# Substitutions in a nanobody designed against iron superoxide dismutase

Target, superoxide dismutase [Fe]: MSFQLPQLPYAYNALEPHISKETLEFHHDKHHATYVNKLNGLVKGTEQEHKTLEELIKQKPTQAIYNNAAQAWNHAFYWKCMCGCGVKPSEQLIAKLTAAFGGLEEFKKKFTEKAVGHFGSGWCWLVEHDGKLEIIDTHDAVNPMTNGMKPLLTCDVWEHAYYIDTRNNRAAYLEHWWNVVNWKFVEEQL

Starting nanobody (both chains are numbered sequentially): QVQLQESGGGLVQAGGSLRLSCAASGSIFRIYDADWDRQAPGKQRELVATIVSNGEIVYADSVKGRFTISRDNAKNTVYLQMNSLKPEDTAVYYCNADIRLRPDSGFLYWGQGTQVTVSS

In silico complex, binder last:
Amino acid sequence: MSFQLPQLPYAYNALEPHISKETLEFHHDKHHATYVNKLNGLVKGTEQEHKTLEELIKQKPTQAIYNNAAQAWNHAFYWKCMCGCGVKPSEQLIAKLTAAFGGLEEFKKKFTEKAVGHFGSGWCWLVEHDGKLEIIDTHDAVNPMTNGMKPLLTCDVWEHAYYIDTRNNRAAYLEHWWNVVNWKFVEEQL
Amino acid sequence: QVQLQESGGGLVQAGGSLRLSCAASGSIFRIYDADWDRQAPGKQRELVATIVSNGEIVYADSVKGRFTISRDNAKNTVYLQMNSLKPEDTAVYYCNADIRLRPDSGFLYWGQGTQVTVSS
Repeated sequence: MSFQLPQLPYAYNALEPHISKETLEFHHDKHHATYVNKLNGLVKGTEQEHKTLEELIKQKPTQAIYNNAAQAWNHAFYWKCMCGCGVKPSEQLIAKLTAAFGGLEEFKKKFTEKAVGHFGSGWCWLVEHDGKLEIIDTHDAVNPMTNGMKPLLTCDVWEHAYYIDTRNNRAAYLEHWWNVVNWKFVEEQL
Repeated sequence: QVQLQESGGGLVQAGGSLRLSCAASGSIFRIYDADWDRQAPGKQRELVATIVSNGEIVYADSVKGRFTISRDNAKNTVYLQMNSLKPEDTAVYYCNADIRLRPDSGFLYWGQGTQVTVSS
């Protein structure tokens, strides 16, 4: 059975004015789709064809399979981390972020600094590891589940995530991205 | 702007050889991962070969031992050497690649394809 490109959880223009329809069309229909198609080509006719994305990430059968499985998973997760819905974090989530980072705004500041400061292409994550919330960055396709961490929120900092909208200005992309974070989804991952 | 252009396709007798090139135009930092796919009439596009940024290479079973993928970042080109060609290798061959203009650049690029026809 082949891996599937999931539908976006919202319309292509649902994240405007923060992330353009054009960005979602290329990011989802071209970049995400290509990772899925490459993964399908790599696993066809092998034992790996019957595994989940998470199994492939944790087992890393080859680097080629890992990169494409991780990017397929990372992008699927990234879409769910966003919505055009205007939700706010609950008091319970704010309490957890306050205990770990000093407050919601301090969390956003630390996350933004990690995301903007990541050298090269990669991802910035809020994770849970051994009962503690942490902010980490990962290079290229790397996914934190490989190291036993539980993803709660991710932001894609590859240029394909933002170049159409903000060009080289990753900081401006992060400013916009905070307006479309799906805090309900983040809470559901706790 | 960066474009990928395939070349080297054509008509060849069974048992012959072709070398496909996939050249990236423009100023680039590096070609990372790259693939060759193919699509025969009435068939699904299929992976032929992939080369990962770390040098790992994967081939489809149908081409192992006959085809060789390589990457030359000095020339911004990915190659597919196709030896011992068979009529069933007839297809349009496509390249795609992760091309970095800068280290944080992360765009995939797709070529338009080149026809390979292998006659009996």

All structures and binding effects described here come from computation rather than measurement.

## Step 1: V52W+E56H+G106E

For V52W+E56H+G106E, the predicted call is much worse. In the starting design, CDR2 residue V52 rests against target A64, E56 hydrogen-bonds to the backbone of target Q63, and G106 in CDR3 grazes target W158 and E159. The variant cannot be placed reliably. Crowding or repulsion from E159 may contribute, and the starting sequence remains the working design.

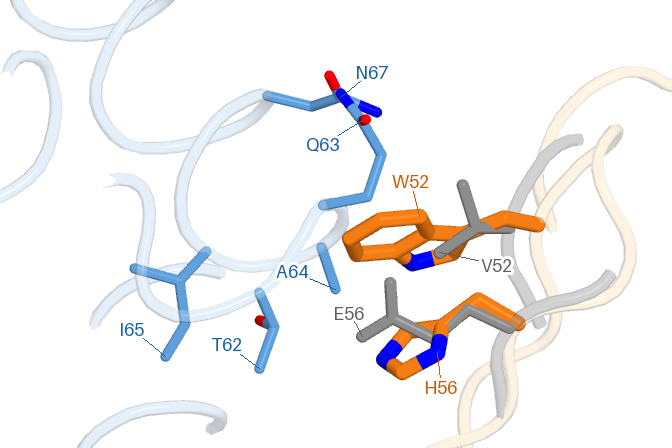
V52W and E56H near target T62, Q63 and A64, with old side chains gray, new ones orange and target residues blue. Only one of the repeated predictions is pictured each time, with dashes for its possible hydrogen bonds; a bond that most other predictions lack is treated as absent in the text.

## Step 2: E56D+F107N+L108Y

With E56D+F107N+L108Y, the nanobody is expected to bind far less strongly. The shorter D56 loses target Q63. In CDR3, N107 hydrogen-bonds to the backbone of target H160 but gives up the phenylalanine's contacts with E159 and Y163. Y108 leaves target H31 and Y35 and bonds to K38, which exchanges its bond to binder N96 for a salt bridge with binder D33. The new polar contacts apparently do not repay the lost packing.

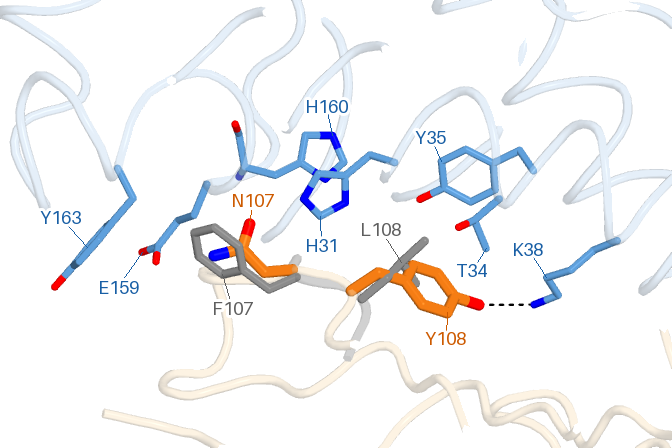
F107N and L108Y beside target H31, Y35, K38 and H160.

## Step 3: R30S+R102S+L108D

According to the prediction, R30S+R102S+L108D makes the binder much worse at holding the target. Position 30 in CDR1 has no stable contact before or after. S102 in CDR3 forfeits the salt bridge to target E159, while D108 hydrogen-bonds to target H31 but abandons T34 and Y35. Either loss could explain the decline.

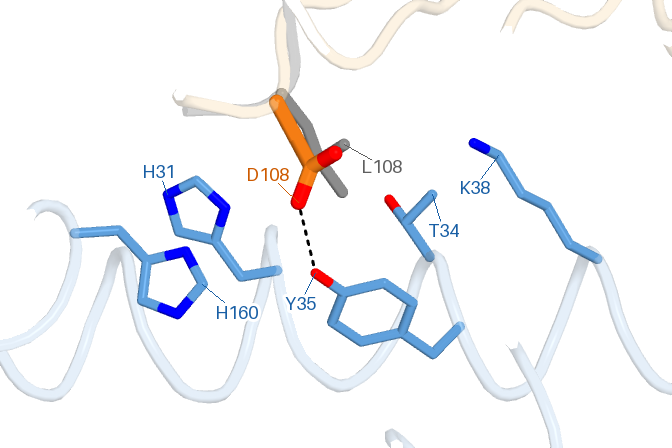
L108D beside target H31, T34 and Y35.

## Step 4: D35S+N54P+L108I

What D35S+N54P+L108I produces in the model is much weaker binding. S35 in CDR1 offers target K38 a hydrogen bond in place of a salt bridge. P54 loses a marginal contact with target Q63 and may constrain CDR2, whereas I108 keeps the leucine's partners. The lost charge pair is a plausible cause, though it is not tested alone.

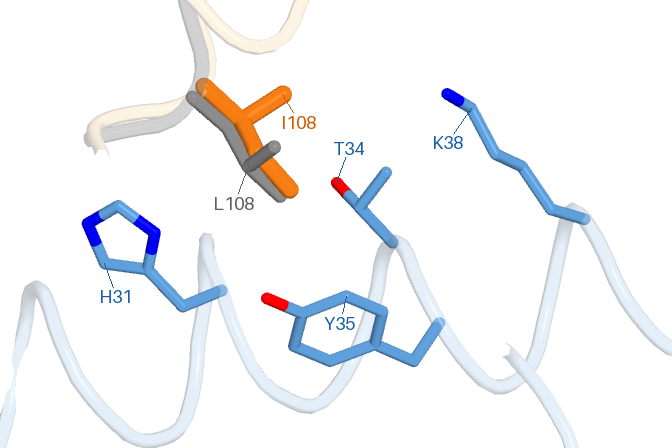
L108I beside target H31, T34 and Y35.

## Step 5: T50P+P103G+F107L

The computed verdict on T50P+P103G+F107L is much worse. In the working design, T50 in CDR2 brushes target L42, P103 in CDR3 meets F119, and F107 lies against E159, H160 and Y163. No dependable binding geometry emerges for the variant. Adding one proline and removing another may disturb both loops, and leucine lacks the flat face of a ring.

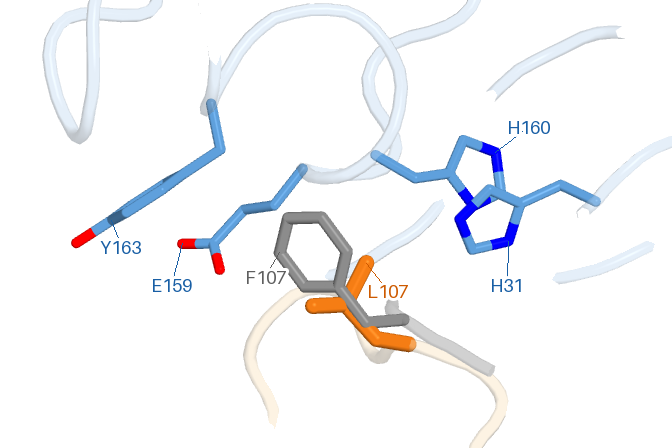
F107L near target E159, H160 and Y163.

## Step 6: D104L+G106W

If given D104L+G106W, the binder is predicted to bind far less strongly. D104 in CDR3 touches target G120 and bonds through its backbone to S121, but sits near the like-charged E159. Leucine removes that charge, yet the complex becomes uncertain. Tryptophan may be too large for the glycine's place, masking any benefit.

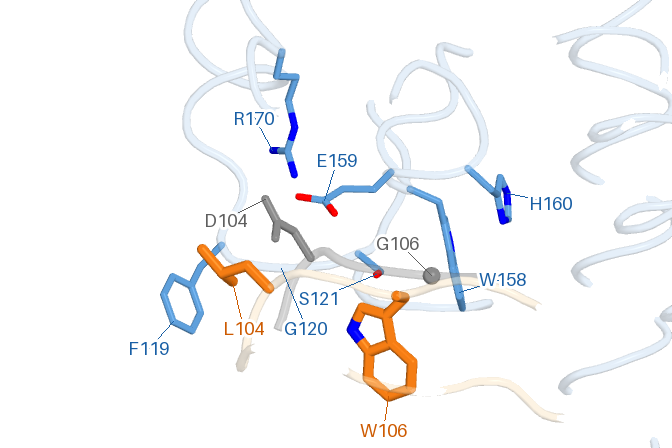
D104L and G106W near target G120, S121, W158 and E159.

## Step 7: N54Q+E56H+D98M

In the model, N54Q+E56H+D98M leaves the binder much worse at holding the target. Of the original residues, E56 bonds to target Q63, while N54 and CDR3 residue D98 only skim Q63 and W158, respectively. The variant has no well-defined placement. E56H recurs from step 1, but its own effect is unresolved.

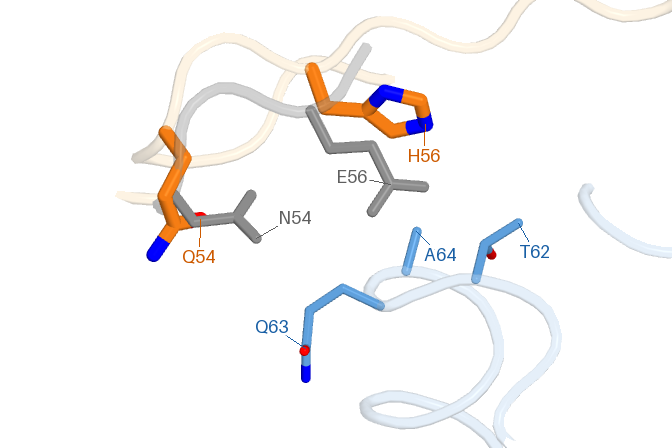
E56H and N54Q near target T62, Q63 and A64.

## Step 8: D35W+V58H+R100Y

The expected result of D35W+V58H+R100Y is much weaker binding. The substitutions remove the charges that pair binder D35 with target K38 and CDR3 residue R100 with target D140. They also put a polar ring where V58 in CDR2 meets the hydrophobic target L42. Any of these could explain why the model finds no convincing complex. The working design is still the starting sequence.

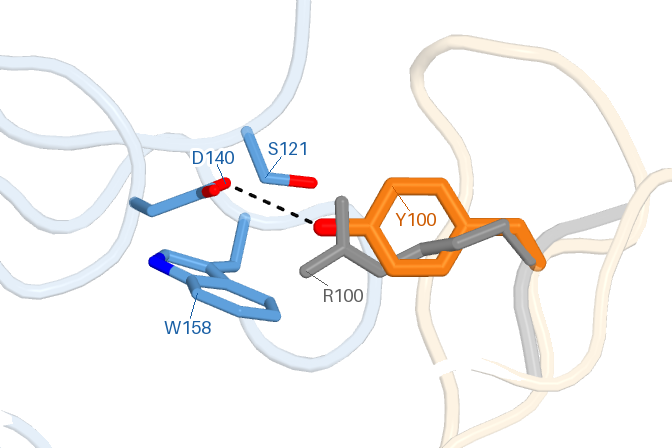
R100Y near target S121, D140 and W158.

## Step 9: E56G+D104R+S105Y

For E56G+D104R+S105Y, the predicted call is better. R104 replaces a negative charge near target E159, lies along F119 and H139, and hydrogen-bonds to H139 and the backbones of F119 and S121. Y105 trades the serine's backbone bond to S121 for packing against G120 and E159.

The binder shifts, with F107 losing target Y163 and L108 losing H31, and G56 makes no lasting contact. The CDR3 gains probably outweigh these losses. All three substitutions enter the working design.

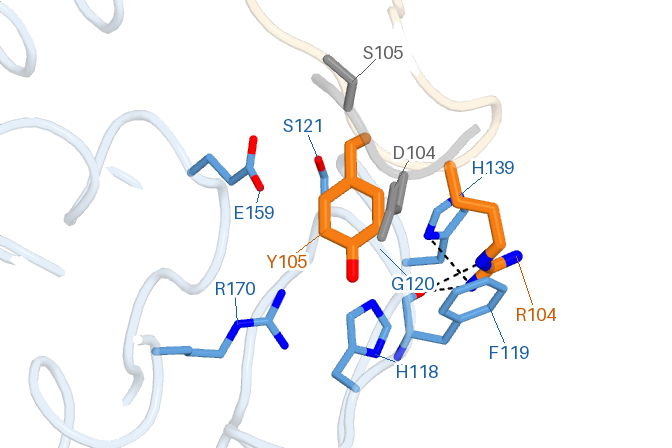
D104R and S105Y beside target F119, G120, S121, H139 and E159.

## Step 10: R102S+R104M

With R102S+R104M, the binder is expected to bind far less strongly. Serine cannot keep the salt bridge to target E159, and methionine, although long, lacks the hydrogen-bonding tip that arginine offers around F119 and H139. The variant's position is unresolved. Positive charge in this loop seems valuable, but the two effects cannot be separated.

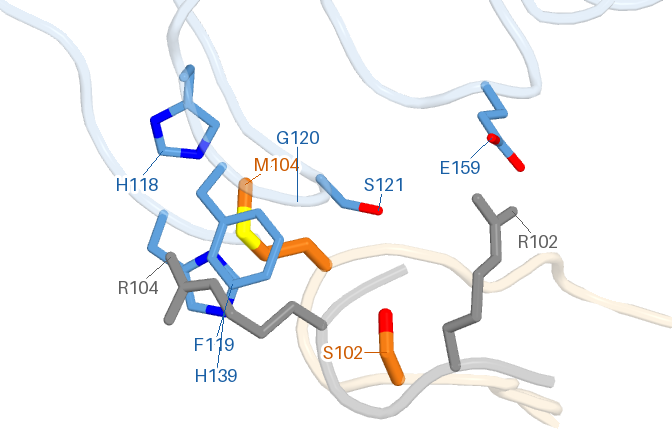
R104M and R102S near target F119, H139 and E159.

## Step 11: F107W+L108F

According to the prediction, F107W+L108F makes the binder much worse at holding the target. In the working design, F107 contacts target H31 and H160, and L108 contacts T34 and Y35. With both enlarged, no trustworthy arrangement is found, which suggests limited room along these target helices.

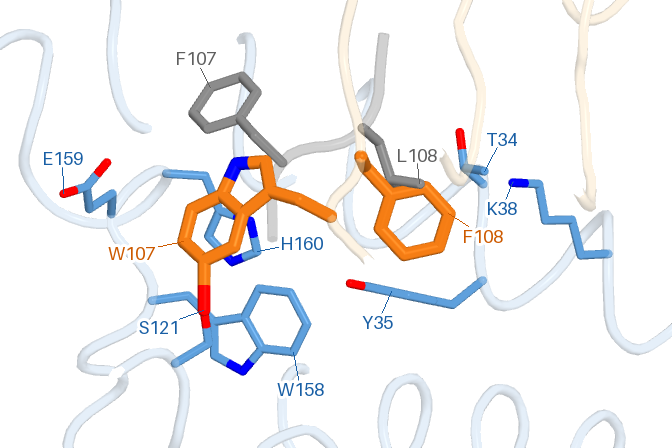
F107W and L108F near target T34, Y35 and H160.

## Step 12: G56E+F107Y

What G56E+F107Y produces in the model is tighter binding. The restored E56 hydrogen-bonds to target T62. Y107 retains target H31 and H160 and adds E159, while binder Y105 gains contact with F119. Tyrosine preserves the ring and adds a hydroxyl that may suit these polar surroundings. Either substitution could be responsible, and both are carried forward.

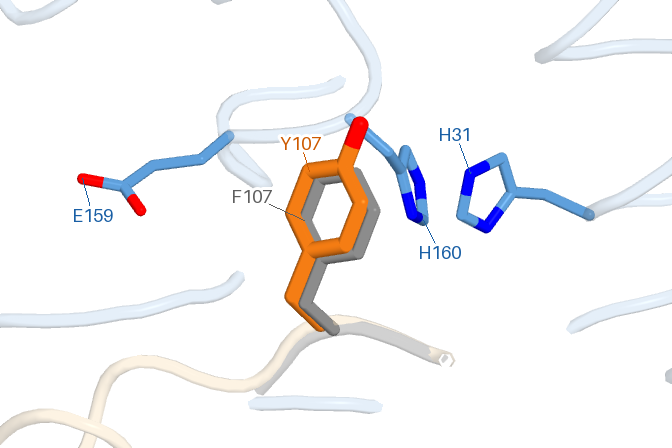
F107Y beside target H31, E159 and H160.

## Step 13: I28V+L101R+Y105F

The computed verdict on I28V+L101R+Y105F is better. Position 28 in CDR1 stays clear of the target. F105 keeps the tyrosine's contacts with target F119, G120 and E159, so the hydroxyl appears dispensable. In CDR3, R101 turns a position without stable contacts into a salt bridge with E159, the likeliest source of the gain. All three join the working design.

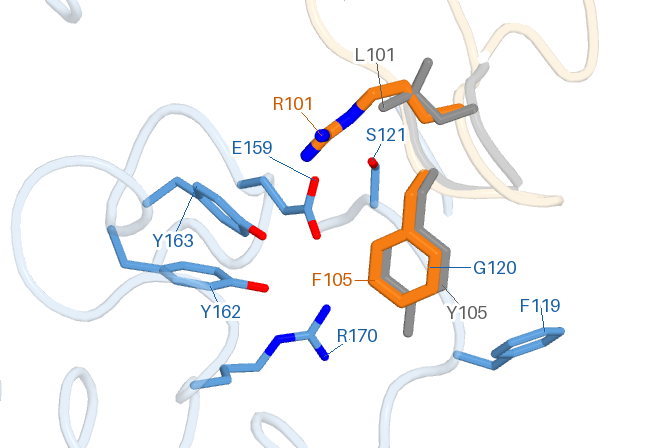
Y105F and L101R beside target F119, G120 and E159.

## Step 14: V52K+F105N

If given V52K+F105N, the binder is predicted to bind far less strongly. Lysine brings a long, charged chain to the small hydrophobic contact with target A64, and asparagine removes the ring that covers F119, G120 and E159. Lost nonpolar packing at either site may explain why the variant cannot be positioned with any certainty.

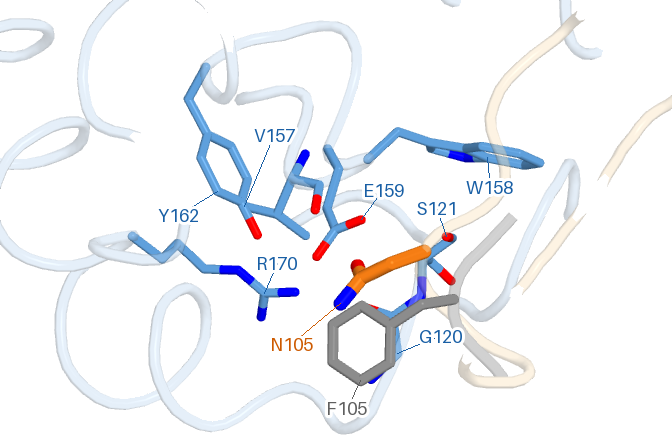
F105N near target G120, S121 and E159.

## Step 15: D35E+D98E

In the model, D35E+D98E leaves the binder worse at holding the target. E35 preserves the salt bridge to target K38 but loses the aspartate's close packing. The longer E98 reaches target W158 more fully, yet brings its charge near D140. Repulsion there may outweigh both this contact and new packing between binder W110 and target T34. Neither substitution is kept.

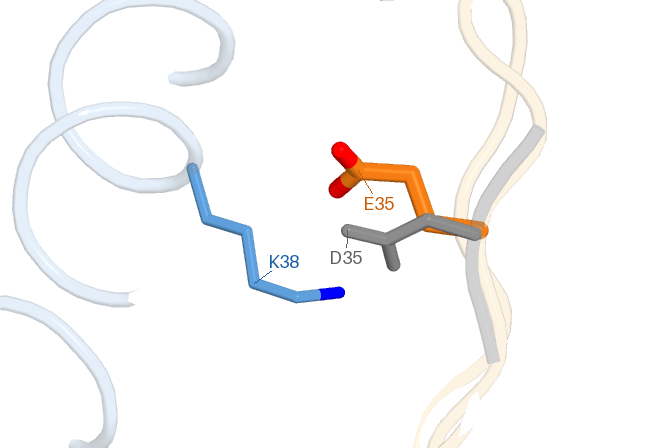
D35E beside target K38.

## Step 16: D35E+F105Y+L108D

The expected result of D35E+F105Y+L108D is much weaker binding, and the geometry of the complex is uncertain. Y105 is tolerated in earlier working designs, and E35 still pairs with target K38 in step 15. Suspicion therefore falls on D108, which puts a charge where leucine rests against target H31, T34 and Y35, although no variant isolates it.

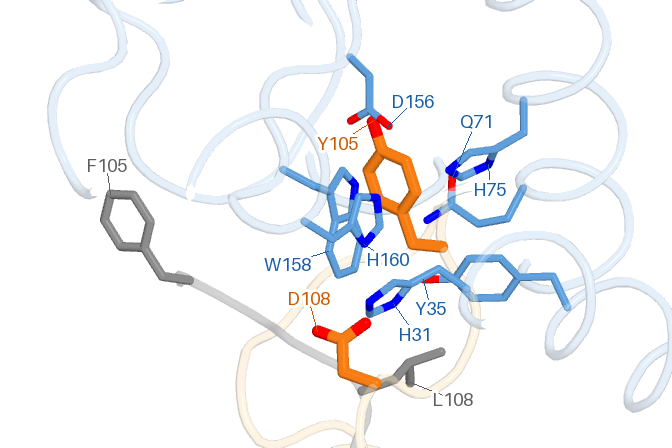
F105Y and L108D near target H31, Y35, W158 and H160.

## Final design

The best design overall comes from step 13 and carries I28V+L101R+D104R+S105F+F107Y relative to the start. It is predicted to bind far better than the starting nanobody, and its interface is modelled with confidence.

Final sequence: QVQLQESGGGLVQAGGSLRLSCAASGSVFRIYDADWDRQAPGKQRELVATIVSNGEIVYADSVKGRFTISRDNAKNTVYLQMNSLKPEDTAVYYCNADIRRRPRFGYLYWGQGTQVTVSS

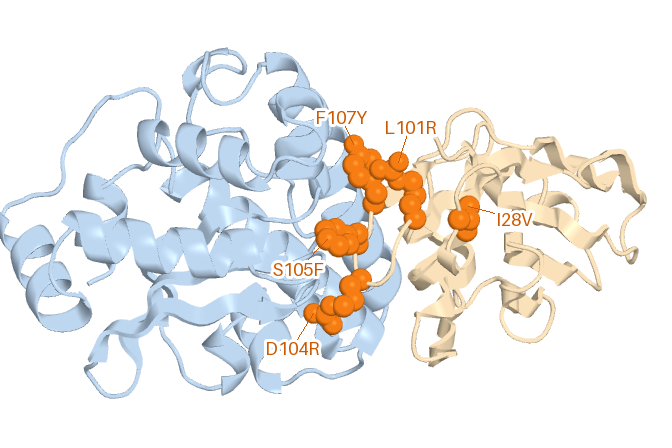
The final complex, with the target pale blue, the binder pale orange and side chains that differ from the start shown as orange spheres.

## What the predictions favor for this target

The predictions favor a positively charged CDR3, with R100 pairing with target D140, R101 and R102 with E159, and R104 bonding around F119, S121 and H139. Single aromatic rings suit binder position 105, over target F119 and G120, and position 107, against H31, E159 and H160. Between them, G106 bonds through its backbone to target S121. L108 supplies moderate hydrophobic bulk against target H31, T34 and Y35, next to framework W110, which meets K30, H31 and T34.

Elsewhere, binder D35 and N96 engage target K38 through charge and hydrogen bonding. The aliphatic L47, V52 and V58 cover target G41, L42 and A64, and E56 hydrogen-bonds along T62 to A64, although an improved variant with glycine shows that this contact is not essential in the model.

The predictions disfavor removing salt bridges, bringing acidic side chains close to target D140 or E159, enlarging binder positions 52, 106 or 108, and placing small polar residues at 107 or 108 or asparagine at 105. Because every step combines substitutions, these preferences for individual positions remain inferences.